# Side-chain replacements in a nanobody designed against a hydrogenase maturation protease

Target, the hydrogenase maturation protease of Candidatus Acetothermia bacterium: MARQWIGSSGTDMDLVIGVGNTLRRDDGLGPFIVNSLPPIDGVLTLAVHQLTADLIEQVSRAKRVLFIDASTVDEPIKVKRITEHSASLGHVFGPAALLNLAKGIHGSAPEGWLLPVSGYDFDFGEELSPKAAAVVPTAKAVVLNWIYDGEEHSSSPCSDDVE

Starting nanobody (both chains are numbered sequentially): QVQLQESGGGLVQAGGSLRLSCAASGSISDDDSVGWYRQAPGKQREFVAISSATIPVAAGSVKGRFTISRDNAKNTVYLQMNSLEPEDTAVYYCNVNRGIKEYWGQGTQVTVSA

Here is the predicted structure of the unmutated complex.
Amino acid sequence: MARQWIGSSGTDMDLVIGVGNTLRRDDGLGPFIVNSLPPIDGVLTLAVHQLTADLIEQVSRAKRVLFIDASTVDEPIKVKRITEHSASLGHVFGPAALLNLAKGIHGSAPEGWLLPVSGYDFDFGEELSPKAAAVVPTAKAVVLNWIYDGEEHSSSPCSDDVE
Amino acid sequence: QVQLQESGGGLVQAGGSLRLSCAASGSISDDDSVGWYRQAPGKQREFVAISSATIPVAAGSVKGRFTISRDNAKNTVYLQMNSLEPEDTAVYYCNVNRGIKEYWGQGTQVTVSA
């Protein structure tokens, strides 16, 4: 049986979570984008309606986690590092809260990242608005870049570190 | 309604190079995302490279060896493949995304001999 993501004694995966209500048009951007990704070795994808404590175990096993979520403000499609100062008002249970809880229970948490993607229509419905749909390919490319940019290209070659 | 046709595949020795072309029947604009995927026998189709308006991205296994580019005036997408390895043997598919609409070519075979 081939090992997919080895270089350590444990299991080490990136986790990409698309968050949102697919019954509320552009609130479904997170699930839509994550479900559109190709399968990638070392990457696990999830689509969830909302974040819950059920995810703590899975999140705790990840090396890095990226949350993709619809934004109600017009902003650049750009990943952001999640910090303790990232607490969101108006959210029942957000990415920072989930990571803090994972840290409290397991003593550590993965490196957390957020990709907000602007939505424009949050009425009842399953289809993305034309404007939100138009940015999906860019959001997908940003996610793929996050996945592969972490392989590094610093002045220090990775192969030398292995020896 | 974009039709895509790949060309430039073939047999090449390891270490060699090929350039794949993908001709589109309709206009390709900067707002479109273009990409290449490949499928080896018995495997799932896998990501090779994508170019969004701002940044090209290549899969880790081909990074530094393969380069995606496009010429919108010619409605053509390219994949320059250098330092080919036998593991690169696959059918290569061109892909264009316009919003949530996906367009795919029929594929071109690339075979890399040891």

All structures and outcomes described here are computed predictions, not verified by measurement.

## Step 1: Val57 to Leu

Val57, in the binder's CDR2, rests against the target's Leu144 and Asn145. The predicted effect of replacing it with Leu is strongly unfavorable for binding, and the starting design remains the reference, the best design so far. The variant has no reliable placement on the target. Leu is similarly hydrophobic but longer and differently branched, so shape probably matters here.

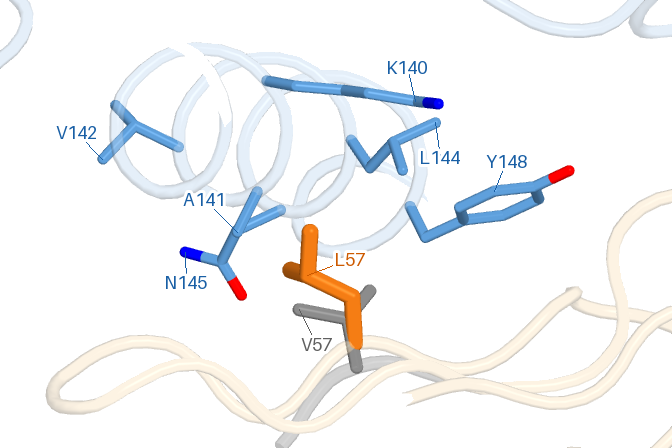
Val57 to Leu, overlaid on the reference pose near target Leu144 and Asn145, with the old side chain gray, the new one orange and target residues blue. Only one of the repeated predictions is pictured each time, with dashes for its possible hydrogen bonds; the description keeps to bonds found in a majority of the models.

## Step 2: Gly99 to Ala

Gly99, in CDR3, only grazes the target's Ala133, Ala134 and Pro137. One would expect the Ala variant to bind about as tightly as the reference, which is retained. The new methyl group lies against target Ala133, a contact that seems to fit without adding much.

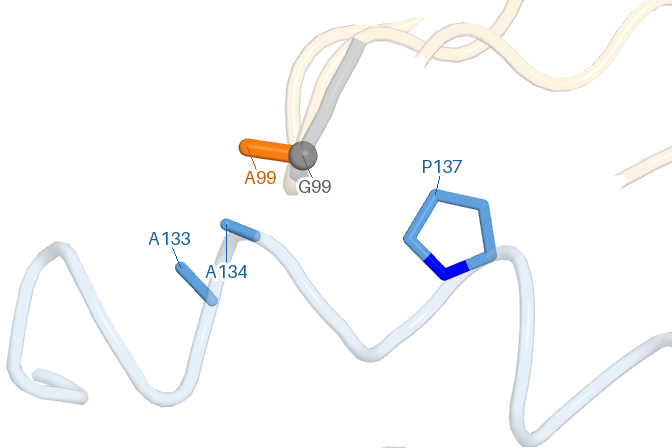
Gly99 to Ala beside target Ala133, Ala134 and Pro137.

## Step 3: Ser52 to Glu, Val57 to Ala, Asn97 to Val and Gly99 to Val

Consider these replacements together. In CDR2, Ser52 hydrogen-bonds to target Thr138, and Val57 meets target Leu144 and Asn145. In CDR3, Asn97 lies on target Pro137, which Gly99 skims. Predicted affinity is sharply lowered, and the reference stands. No dependable complex emerges. Crowding at position 52 or lost packing at 57 could contribute, but the effects cannot be separated.

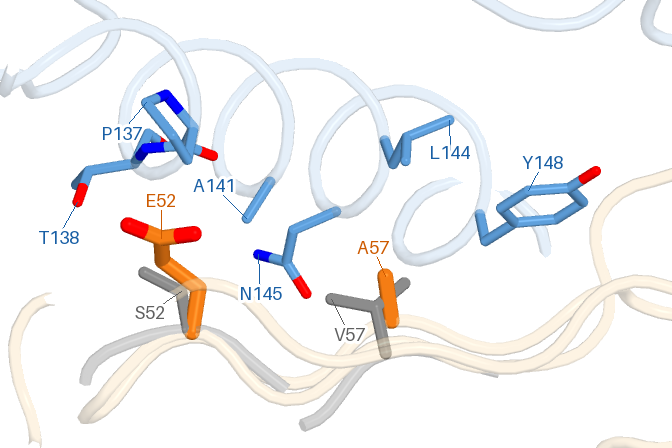
Ser52 to Glu and Val57 to Ala, overlaid on the reference pose near target Thr138, Leu144 and Asn145.

## Step 4: Asn97 to Tyr

The binder's Asn97 sets a small polar side chain against target Pro137. Replacing it with Tyr greatly decreases predicted affinity and is not carried forward. The binding geometry becomes uncertain, plausibly because a rigid aromatic ring is too bulky for the space by target Pro137 and Lys140.

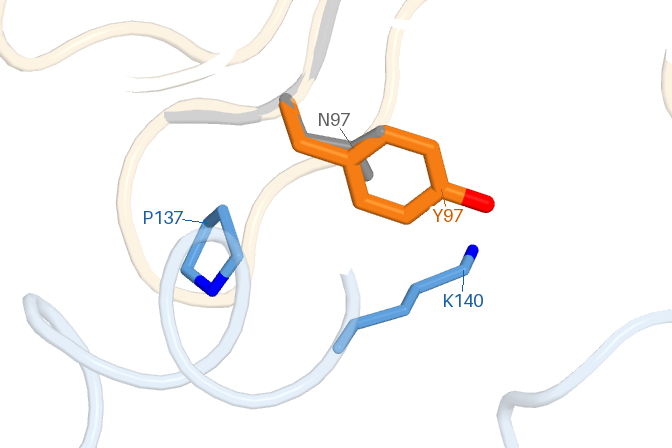
Asn97 to Tyr, overlaid on the reference pose near target Pro137 and Lys140.

## Step 5: Ile55 to Val, Ala59 to Thr, Gly99 to Val and Ile100 to Met

In CDR2, Ile55 brushes target Asn145 and Ala59 sits against target Tyr148. In CDR3, Gly99 grazes the helix around target Ala133, while Ile100 contacts target Phe32, Ala133 and Val136. Modelled binding moves steeply downward, leaving the reference unchanged. The variant cannot be placed with confidence. Branched side chains at the small positions 59 and 99 may crowd the interface, although neither is tested alone.

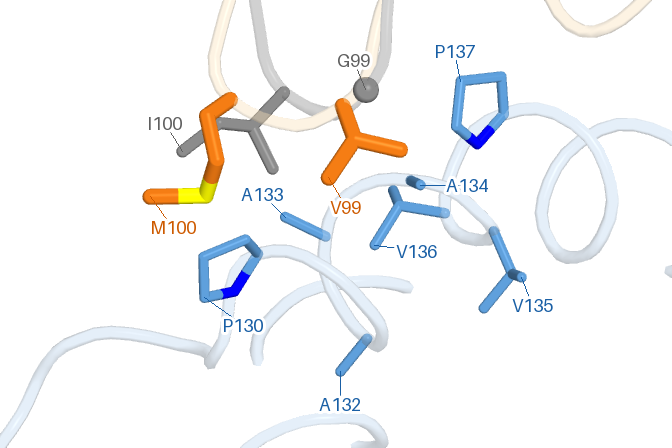
Gly99 to Val and Ile100 to Met, overlaid on the reference pose near target Ala133, Ala134, Val136 and Pro137.

## Step 6: Ile100 to Thr

The binder's Ile100 covers a nonpolar patch formed by target Phe32, Ala133 and Val136. Computationally, the Thr variant binds favorably compared with the reference, and it becomes the new reference.

Thr100 keeps the contacts with target Phe32 and Ala133 but no longer packs against Val136. Elsewhere, binder Glu102 gains a salt bridge to target Lys140, and binder Ser52 loses its hydrogen bond to target Thr138. Thr preserves the branching of Ile in a smaller side chain, which may let CDR3 settle where the charges can pair.

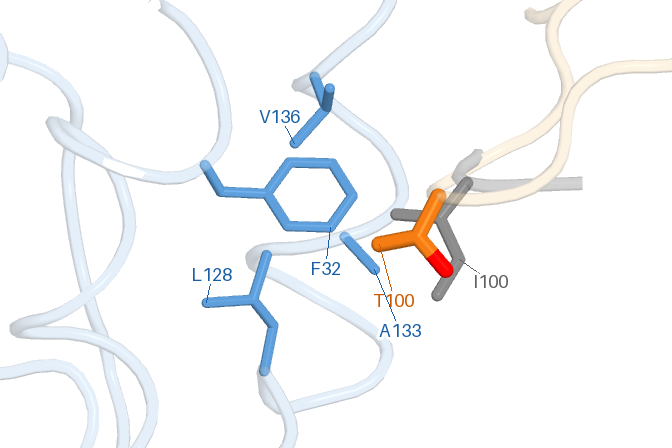
Ile100 to Thr among target Phe32, Leu128, Ala133 and Val136.

## Step 7: Ser52 to Met

Binder Ser52 now makes only glancing contact with target Pro137, Thr138 and Ala141. The computed effect of Met is highly unfavorable for binding, so Ser stays. No trustworthy pose is found, which suggests that the gap over this helix is too shallow for a long side chain.

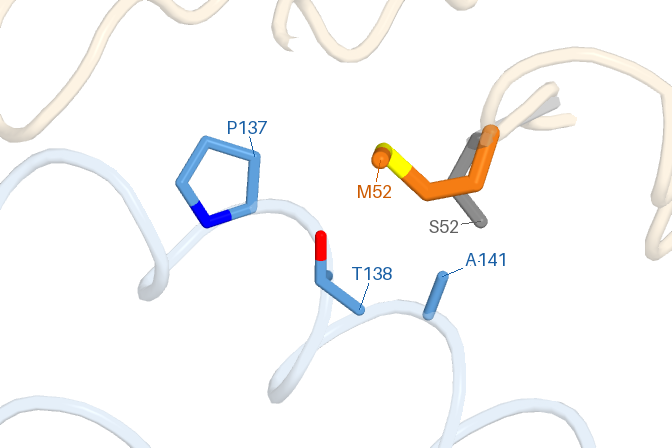
Ser52 to Met facing target Pro137, Thr138 and Ala141.

## Step 8: Ser33 to Thr, Ile50 to Leu, Ala59 to Lys and Asn97 to Ile

Ser33 in CDR1 and Asn97 in CDR3 both touch target Pro137. In CDR2, Ile50 lies on target Ala141 and Leu144, and Ala59 on target Tyr148. One would expect this variant to bind far more weakly than the reference, and it is set aside. Its position on the target is unresolved. Several close contacts are reshaped at once, so no single cause can be assigned.

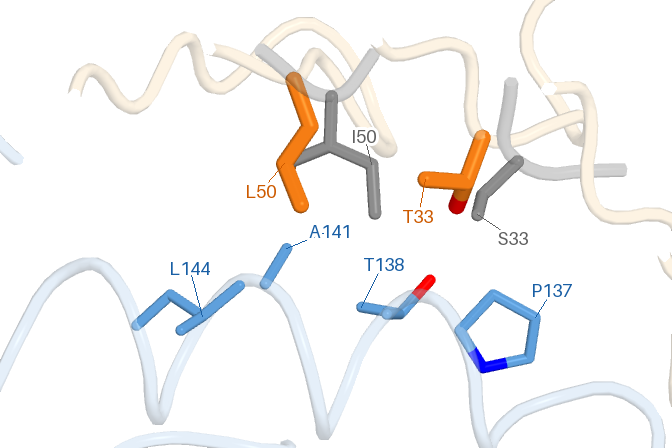
Ile50 to Leu and Ser33 to Thr near target Pro137, Ala141 and Leu144.

## Step 9: Asn97 to Glu

Consider Glu in place of binder Asn97, which rests on target Pro137. Predicted affinity is neither appreciably raised nor lowered, and the reference keeps Asn.

Glu97 packs against target Pro137 and Lys140 and forms a salt bridge with the lysine. Binder Ser52 regains its hydrogen bond to target Thr138, and binder Ile55 reaches target Val142. However, binder Glu102 loses its own bridge to Lys140, so one ion pair may simply substitute for another.

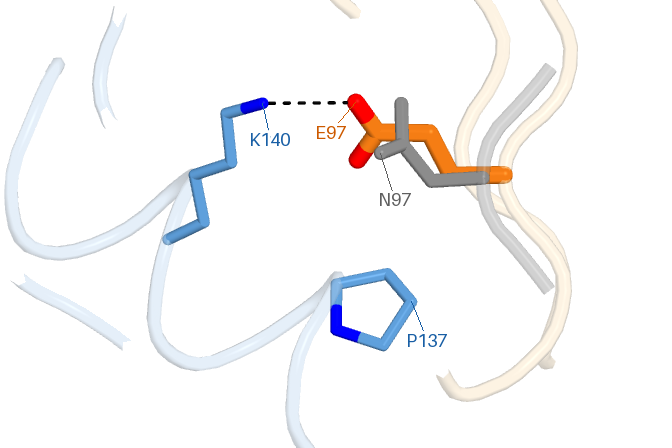
Asn97 to Glu beside target Pro137 and Lys140.

## Step 10: Ser33 to Arg

Ser33 of CDR1 sits directly against target Pro137. Replacing it with Arg markedly decreases predicted affinity, and the reference holds. The model offers no convincing arrangement of the chains. Arg is probably too large here, and its positive charge may be unwelcome near target Lys140.

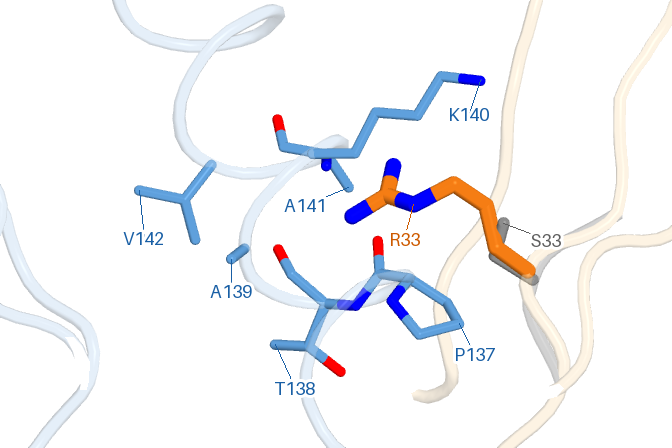
Ser33 to Arg, overlaid on the reference pose near target Pro137, Lys140 and Ala141.

## Step 11: Ala58 to Val, Ala59 to Phe, Asn97 to Phe and Gly99 to Ile

Binder Ala58 skims target Tyr148, on which Ala59 rests. Binder Asn97 meets target Pro137, and Gly99 lightly touches the same helix. Per the model, binding moves far downward, and none of the replacements is kept. The pose is again uncertain. Every side chain grows, and Phe97 recalls the Tyr of step 4, so crowding is a reasonable but unproven explanation.

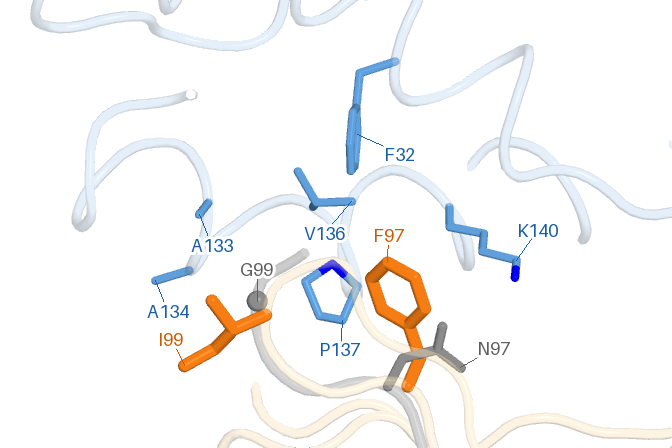
Asn97 to Phe and Gly99 to Ile near target Ala133, Pro137 and Lys140.

## Step 12: Ser33 to Ala

This replacement removes the hydroxyl from binder Ser33, which contacts target Pro137. In the calculation, the variant binds better than the reference and takes its place, with Thr100 retained.

Ala33 still lies on the proline, and binder Asn97 gains a hydrogen bond to target Lys140. A methyl group likely suits the nonpolar proline ring better than a hydroxyl, which is costly to bury without a partner.

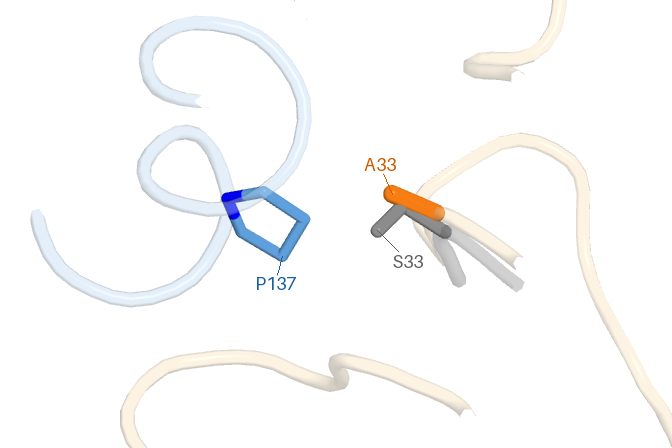
Ser33 to Ala against target Pro137.

## Step 13: Gly99 to Ala

In the updated reference, binder Gly99 brushes target Ala133, Ala134, Val136 and Pro137. The predicted effect of Ala is essentially neutral for binding, so Gly remains. As in step 2, the methyl group meets target Ala133, apparently tolerated but of little benefit.

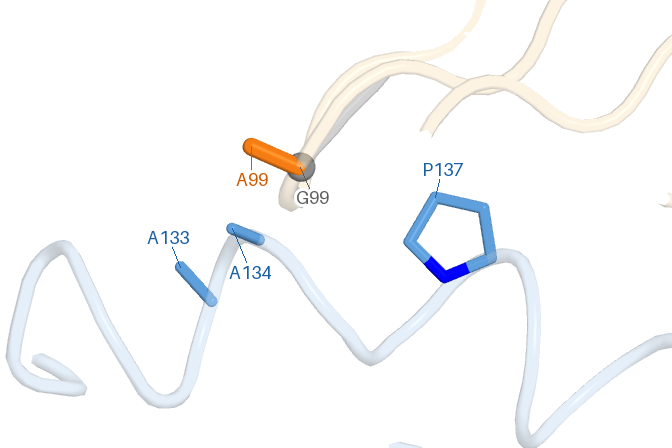
Gly99 to Ala next to target Ala133, Ala134 and Pro137.

## Step 14: Ala33 to Leu

Binder Ala33 presents only a methyl group to target Pro137. One would expect the Leu variant to bind much more weakly than the reference, which is kept. Leu33 touches target Ala141 as well as Pro137, so the contacts alone do not explain the loss. Taken with Arg in step 10, the result suggests a size limit even for nonpolar side chains.

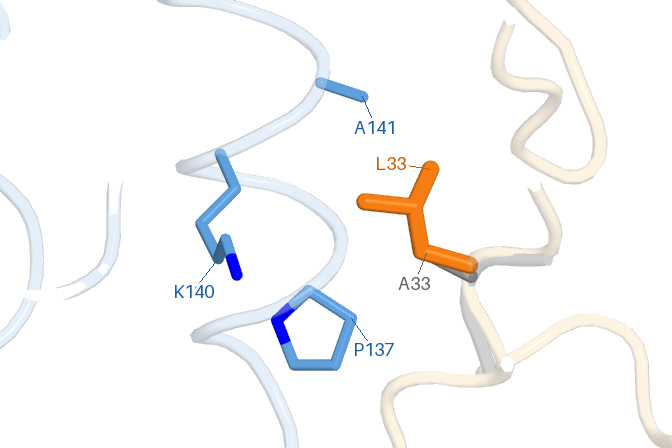
Ala33 to Leu near target Pro137, Lys140 and Ala141.

## Step 15: Asp32 to Leu, Ala58 to Gly, Gly99 to Glu and Thr100 to Gly

Binder Asp32, in CDR1, and Gly99 graze target Pro137, while Ala58 grazes target Tyr148. Binder Thr100 lies against target Phe32 and Ala133. With these replacements, predicted affinity is greatly lowered, and the reference is unchanged. No credible docking results. Losing the Thr100 side chain and bringing a charge to a nonpolar surface at position 99 are both possible causes.

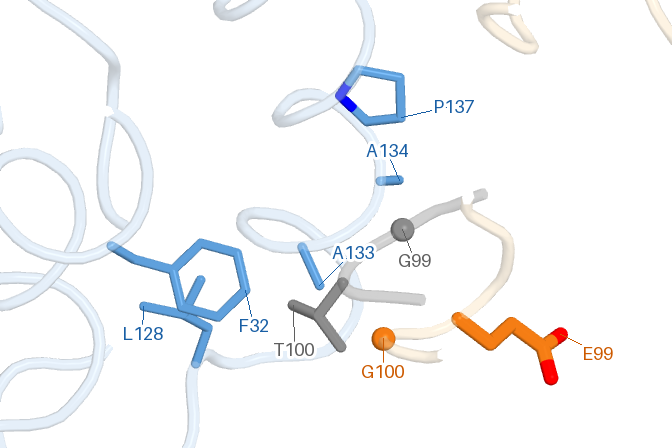
Gly99 to Glu and Thr100 to Gly, overlaid on the reference pose near target Phe32, Ala133 and Pro137.

## Step 16: Ser52 to Ala, Pro56 to Ile, Ala58 to Tyr and Asn97 to Glu

In CDR2, Ser52 lightly touches target Thr138 and Ala141, Pro56 has no persistent target contact, and Ala58 skims target Tyr148. Binder Asn97 rests on target Pro137 and hydrogen-bonds to Lys140. Together, the replacements increase predicted affinity, and the variant becomes the reference.

Glu97 packs against target Pro137 and Lys140 and forms a salt bridge with the latter, this time alongside the bridge from binder Glu102. Binder Ile55 gains packing on target Ala141 and Val142, while binder Lys63 loses a hydrogen bond to the backbone of target Tyr148. Ala52 and Tyr58 touch the target only lightly, and Ile56 makes no steady contact. The paired acids may help, but Glu97 alone is neutral in the earlier background of step 9, so no single replacement earns the credit.

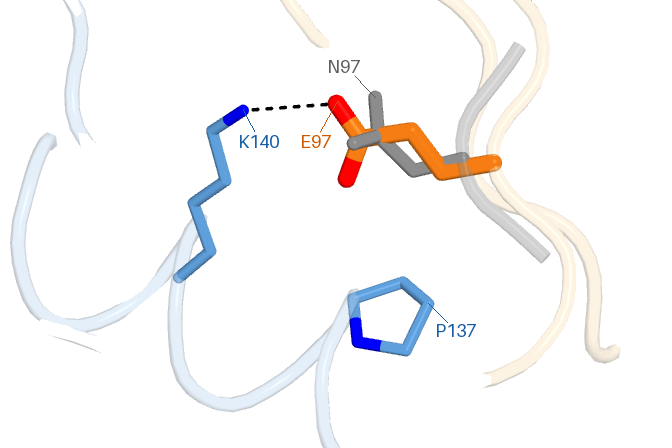
Asn97 to Glu with target Pro137 and Lys140.

## What the target asks of a binder

The best design overall is that of step 16, which carries Ala33, Ala52, Ile56, Tyr58, Glu97 and Thr100. Its interface is modelled with confidence, and it is predicted to bind far better than the starting nanobody.

Final sequence: QVQLQESGGGLVQAGGSLRLSCAASGSISDDDAVGWYRQAPGKQREFVAISAATIIVYAGSVKGRFTISRDNAKNTVYLQMNSLEPEDTAVYYCNVERGTKEYWGQGTQVTVSA

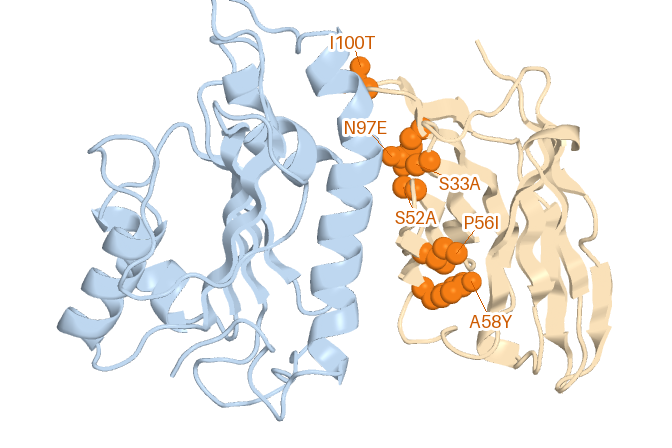
The final complex, with the target pale blue, the binder pale orange and side chains that differ from the start as orange spheres.

The predictions favor a close, largely nonpolar fit along the target helix from Ala133 to Tyr148. Binder Ile50, Ile55 and Val57 together cover target Ala141, Val142, Leu144 and Asn145, with Val57 and Ala59 meeting target Tyr148. The framework contributes aromatics that no step varies: binder Tyr37 and Phe47 lie on target Pro38, and Phe47 also contacts Leu144 and Tyr148.

Around target Pro137, small side chains are favored: Ala at binder position 33, Ser or Ala at 52, and Gly or Ala at 99. At position 100, the compact Thr is preferred to Ile against target Phe32 and Ala133. Target Lys140 is the charged anchor, suited by Asn or Glu at binder position 97 and Glu at 102.

The main thing to avoid is added bulk at close contacts. Leu or Arg at binder position 33, Met at 52, Leu at 57 and Tyr at 97 each cause a large predicted loss on their own. Larger side chains at 59, or beyond Ala at 99, appear only in unfavorable combinations and are suspect on weaker evidence.